The target is arylsulfate sulfotransferase, possibly just one domain of it: MQKRSLSIAGHRTSIALEPEFWAGLEAIAAERRLSLASLVREIDETRTVQNLSSALRLFVLAFYRDQRIG

The starting antibody Fv, numbered sequentially along each chain, is: VH: QVHLVQSGAEVKEPGSSVTVSCKASGGSSNSRVTSWVRQAPGQGLEWMGGISSAIGTATSAQRFQGRVTFTADESTTTVYMDLSSLRSDDTAVYYCARLGYDDDDDDDSSSSQYMESWGQGTLVTVSS VL: EIVMTQSPATLSLSSGERATLSCRASRSVGSVLAWYQQKPGQAPRLLIYDASKRATGFSARFAGSGSGTEFTLTISSLQSEDSAIYYCQQYYDKPSKTFGQGTKVEIK

All structures and binding effects described here are computed, and none has been measured.

What happens when heavy-chain Y101G and D105E are combined with light-chain D93N? The result is a poorer predicted binder. Y101, in CDR-H3, lies against target A9 and R41 and hydrogen-bonds to R41, and glycine does neither. E105 makes no lasting contact, while N93 only grazes target Q50. Light-chain K94 and K97 also lose their salt bridges to target D44 and E45, so the blame cannot be assigned to one substitution.

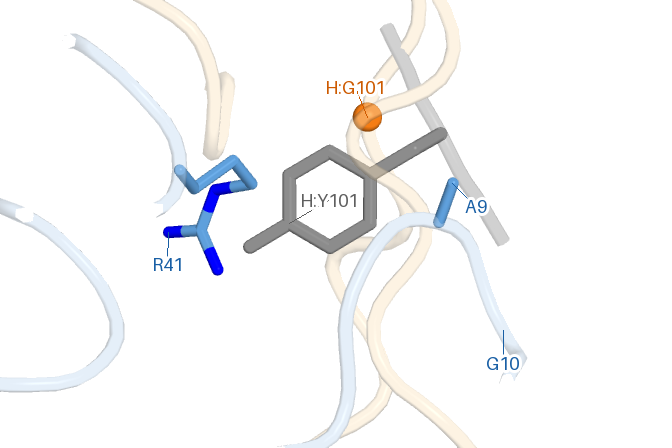
Heavy-chain Y101G near target A9, G10 and R41, with the old side chain gray, the new one orange and target residues blue. Here and below, any dashes link polar atoms that lie close in one sampled model; the description keeps to bonds found in a majority of the models.

How do heavy-chain A54M, S110Y and Q113Y fare together? They underperform the starting design in silico. M54 reaches target L34 but gives up alanine's backbone hydrogen bond to target R32. Y110 finds no steady partner, and Y113 rests against target R41 and E45 without glutamine's backbone hydrogen bond to E45. The added bulk may not repay the lost bonds.

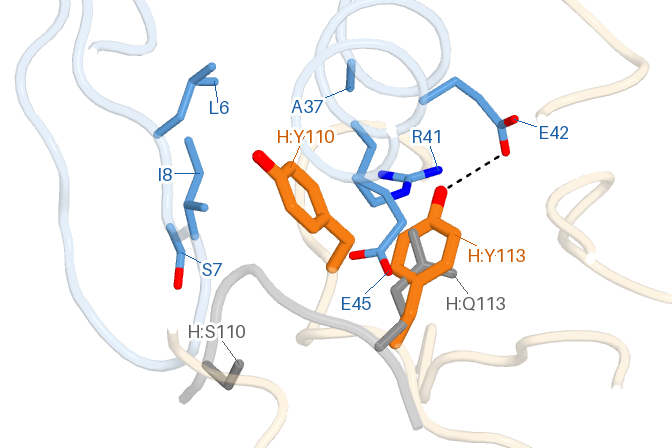
Heavy-chain Q113Y and S110Y with target I8, R41, E42 and E45.

What about heavy-chain I55H, A58Q and S109V? The calculation strongly disfavors them and cannot place the antibody reliably. Originally, I55 in CDR-H2 nestles against target E42, I43 and F59, A58 skims T46 and T48, and the S109 backbone hydrogen-bonds to H11. A polar histidine may suit the greasy I43 and F59 poorly, though this step does not isolate it.

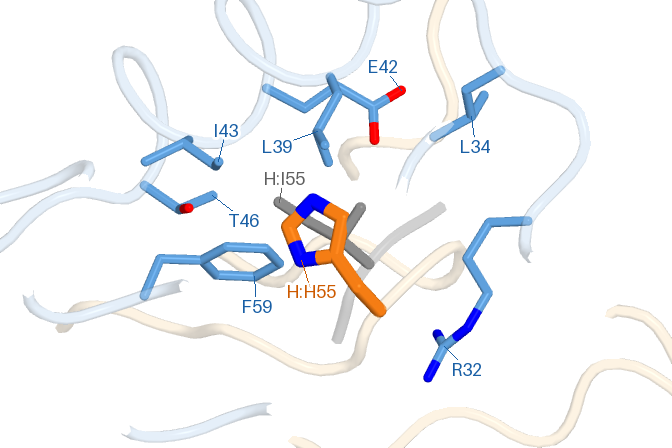
Heavy-chain I55H among target E42, I43 and F59.

Suppose the heavy chain takes R32V, I55A and S110N? The predicted loss is large, again with no trustworthy complex. Heavy-chain R32 had bonded to target E42 through its backbone, and S110 was peripheral. Alanine probably covers less of target I43 and F59 than isoleucine does, but any of these substitutions could contribute.

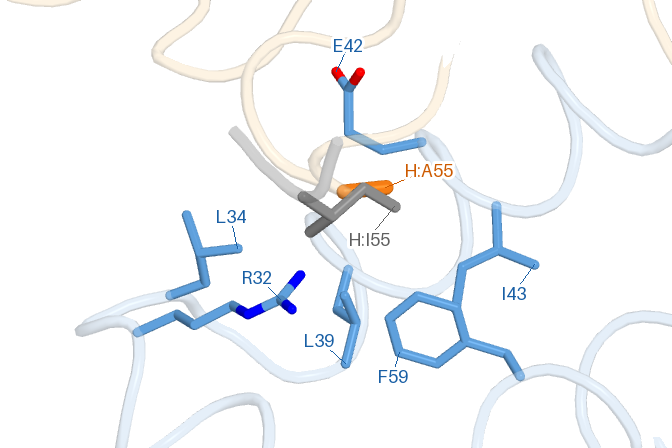
Heavy-chain I55A facing target E42, I43 and F59.

What does heavy-chain A58V do alone? It is predicted to bind far more weakly, and its position on the target is uncertain. Alanine's faint contact with target T46 and T48 does not explain this. A branched side chain might disturb CDR-H2 itself.

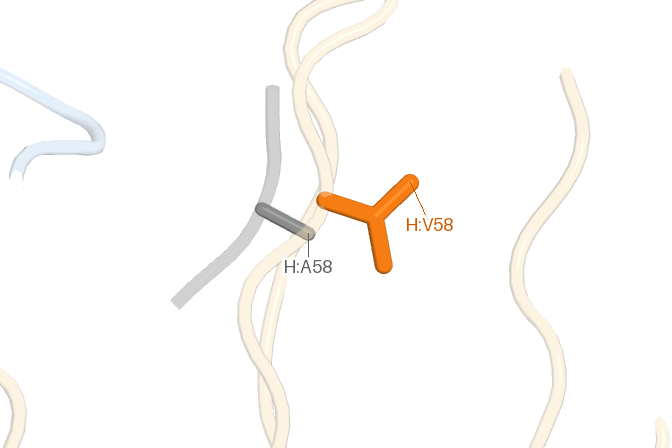
Heavy-chain A58V, with no target residue near enough to draw.

And heavy-chain Q113Y by itself? It is disfavored by the calculation. Tyrosine touches target A9, D44 and E45 and hydrogen-bonds to D44, but the backbone bond to E45 disappears. So do the salt bridges from light-chain K94 and K97, suggesting that the ring gains its contacts at its neighbors' expense.

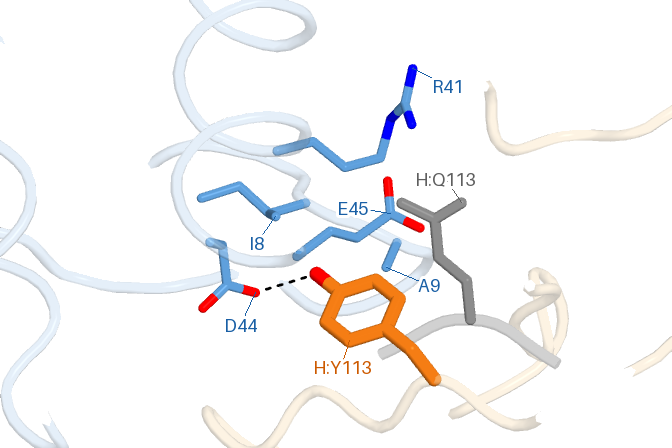
Heavy-chain Q113Y beside target A9, D44 and E45.

How does heavy-chain Y101Q compare? It is a much poorer predicted binder. Glutamine can form hydrogen bonds, yet it keeps none of tyrosine's hold on target A9 and R41. The site seems to need the ring's broad face and reach as well as a polar tip.

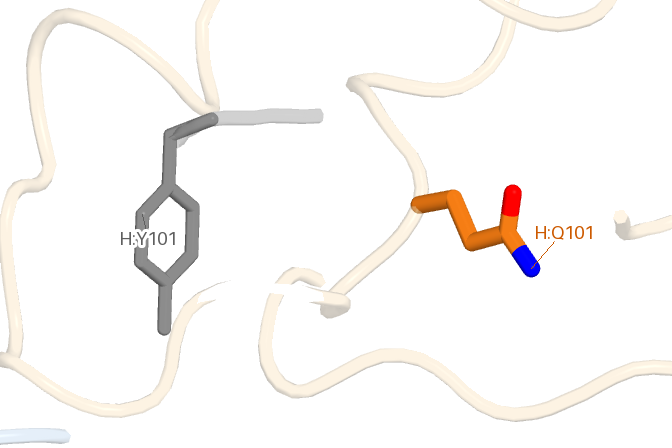
Heavy-chain Y101Q, with the old binder overlaid on the new pose and no target residue within drawing range.

What follows from heavy-chain I55R? It underperforms badly in silico, leaving no dependable binding arrangement. Arginine could in principle pair with target E42, but it also brings a charge to the nonpolar I43 and F59. Together with the histidine and alanine variants, this points to a need for a substantial hydrophobic side chain.

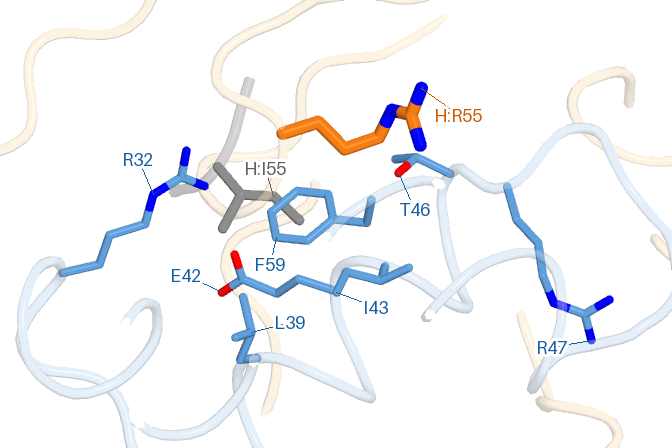
Heavy-chain I55R with target E42, I43 and F59.

Where do heavy-chain V33L and S109R lead, together with light-chain D93Y? They bring a large predicted loss and no credible placement. V33 had sat against target E45 and T46, S109 had bonded to target H11, and D93 had no regular partner. Every replacement is bigger, so crowding is plausible, but its source is unresolved.

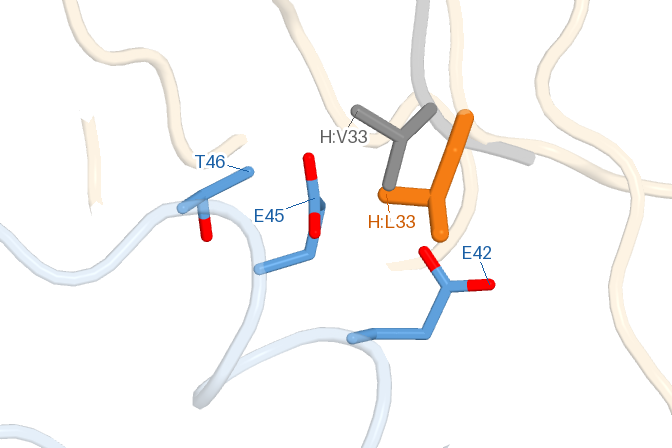
Heavy-chain V33L next to target E42, E45 and T46.

What comes of heavy-chain S111G? It is predicted to bind more tightly and becomes the best design so far. Serine had touched target I8 and H11 and hydrogen-bonded to D44, whereas glycine hardly meets them. However, heavy-chain S109 gains a hydrogen bond to the target's G10 backbone, and light-chain K94 gains a salt bridge to E45 and a backbone bond to Q50. Glycine's small size and flexibility may let the surrounding loops settle better.

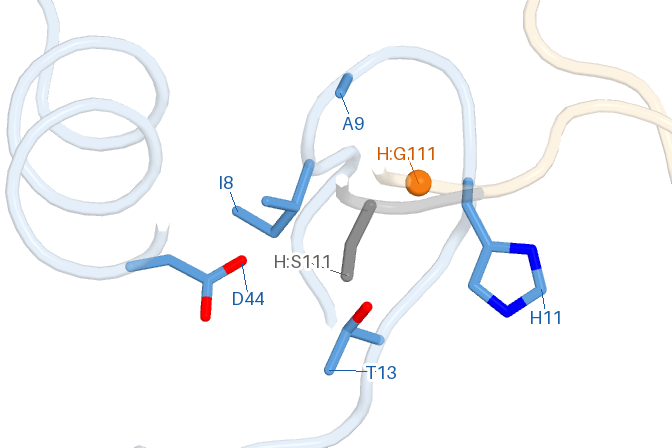
Heavy-chain S111G near target I8, A9, H11 and D44.

With G111 in place, what do heavy-chain R32G and Y101P do alongside light-chain D93E? They are heavily disfavored by the calculation. G32 keeps the backbone bond to target E42 but no longer lies against it, P101 abandons A9 and R41, and E93 loses a faint touch on Q50. The antibody shifts, forming bonds to target S7 and S38 while heavy-chain S109 lets go of G10 and H11. Losing the tyrosine is a likely contributor.

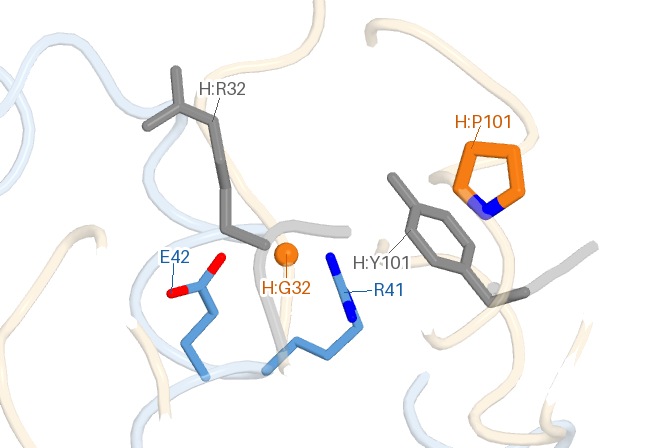
Heavy-chain Y101P and R32G with target R41 and E42, the old binder overlaid on the new pose.

How about heavy-chain T59H and Q113L with light-chain S96N? This combination outperforms the best design so far in silico, and all three substitutions are carried forward. H59 leans on target T46 as threonine did, L113 occupies glutamine's place against R41 and E45, and N96 stays clear of the target. The bond from heavy-chain S109 to G10 and the bridge from light-chain K94 to E45 are lost. Leucine may suit the hydrocarbon stems of R41 and E45, but the contacts do not explain the gain or show which substitution earns it.

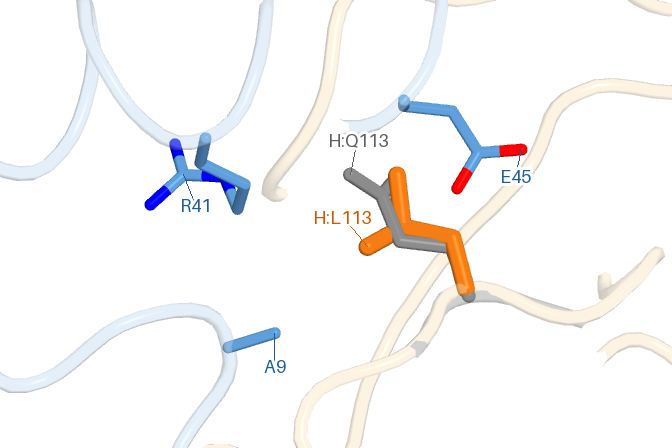
Heavy-chain Q113L beside target A9, R41 and E45.

What if that position then changes again, with heavy-chain L113W? The predicted loss is large. Tryptophan still meets target R41 and E45, and light-chain K94 regains its bridge to E45. Yet heavy-chain N30 loses a backbone bond to R41, S52 no longer presses against E42, and S109 eases away from G10. As with tyrosine here, a large ring seems to unsettle nearby contacts.

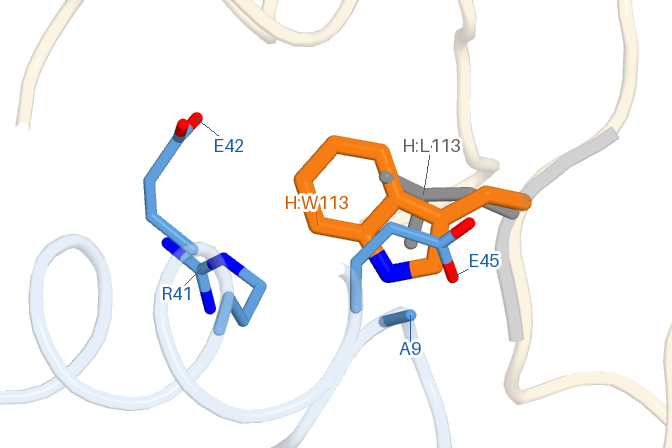
Heavy-chain L113W with target A9, R41, E42 and E45.

How does heavy-chain Y101D perform? It is predicted to bind much more weakly, with no reliable complex emerging. A negative charge might seem a natural partner for target R41, but aspartate is short and lacks the ring that spans A9 and R41. Like the glutamine variant, it suggests that shape matters here.

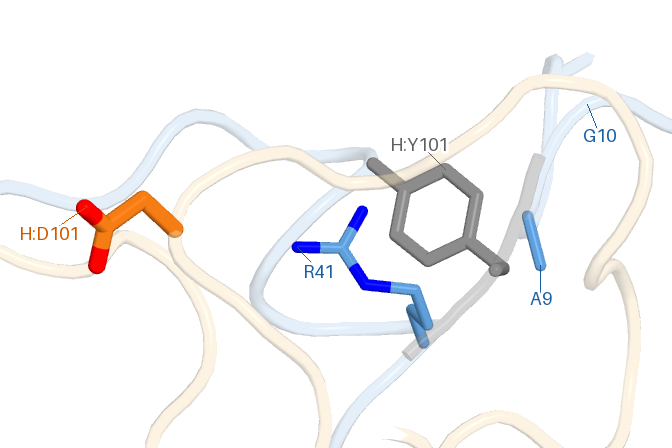
Heavy-chain Y101D overlaid on the earlier design's pose, near target A9, G10 and R41.

What is the effect of heavy-chain I51F? Predicted binding is essentially unchanged, and the substitution is not kept. Isoleucine only brushes target T46, and phenylalanine has no persistent contact. New hydrogen bonds from heavy-chain S31 to target E42 and from S109 to the A9 backbone bring no clear benefit.

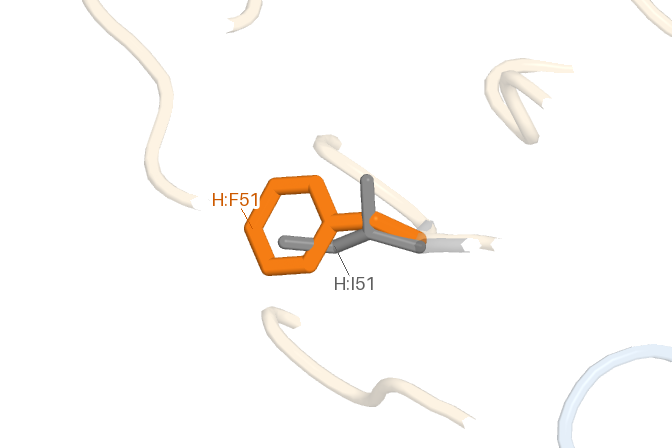
Heavy-chain I51F, with no target residue close enough to show.

And what does light-chain P95M do? It gives a predicted gain and is kept. Proline, in CDR-L3, scarcely reaches target R47, while methionine lies along T48, V49 and Q50. Its long, flexible, nonpolar side chain plausibly fits this loop better. Light-chain K94 also settles against target D44, and heavy-chain S109 bonds to the A9 backbone.

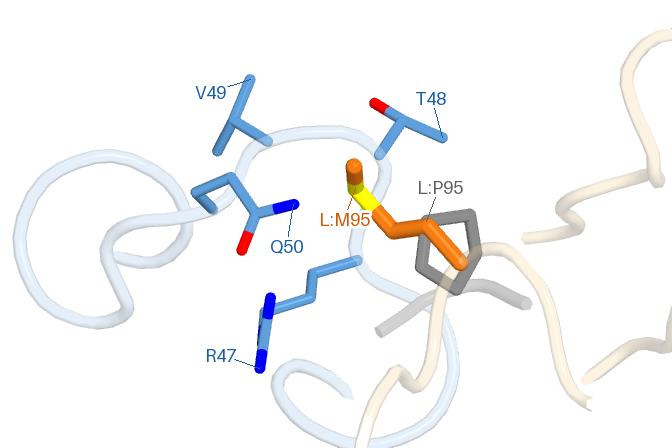
Light-chain P95M along target R47, T48, V49 and Q50.

The overall best design carries heavy-chain T59H, S111G and Q113L with light-chain P95M and S96N. It is a far better predicted binder than the start, with a confidently modelled interface: VH: QVHLVQSGAEVKEPGSSVTVSCKASGGSSNSRVTSWVRQAPGQGLEWMGGISSAIGTAHSAQRFQGRVTFTADESTTTVYMDLSSLRSDDTAVYYCARLGYDDDDDDDSSGSLYMESWGQGTLVTVSS VL: EIVMTQSPATLSLSSGERATLSCRASRSVGSVLAWYQQKPGQAPRLLIYDASKRATGFSARFAGSGSGTEFTLTISSLQSEDSAIYYCQQYYDKMNKTFGQGTKVEIK

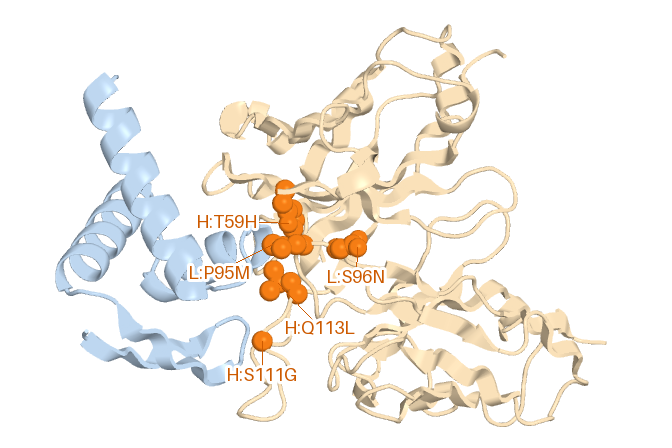
The final complex, with the target pale blue, the binder pale orange and the substituted side chains as orange spheres.

What, then, does this target want? The predictions favor a binder that grips the helix from R41 to T46 and the loops nearby. Heavy-chain Y101 supplies a ring and a hydrogen bond at target A9 and R41, and heavy-chain I55 supplies hydrophobic bulk at I43 and F59. The small polar heavy-chain S52 and T57 bond to target E42 and T46, while S109 holds the stretch from A9 to H11. Light-chain K94 and K97 offer positive charge to target D44 and E45.

Around that core, the calculations prefer glycine at heavy-chain 111 and methionine at light-chain 95, and they accommodate leucine at heavy-chain 113. They argue against replacing heavy-chain Y101, putting charge at heavy-chain 55, enlarging heavy-chain A58, or placing a large aromatic ring at heavy-chain 113.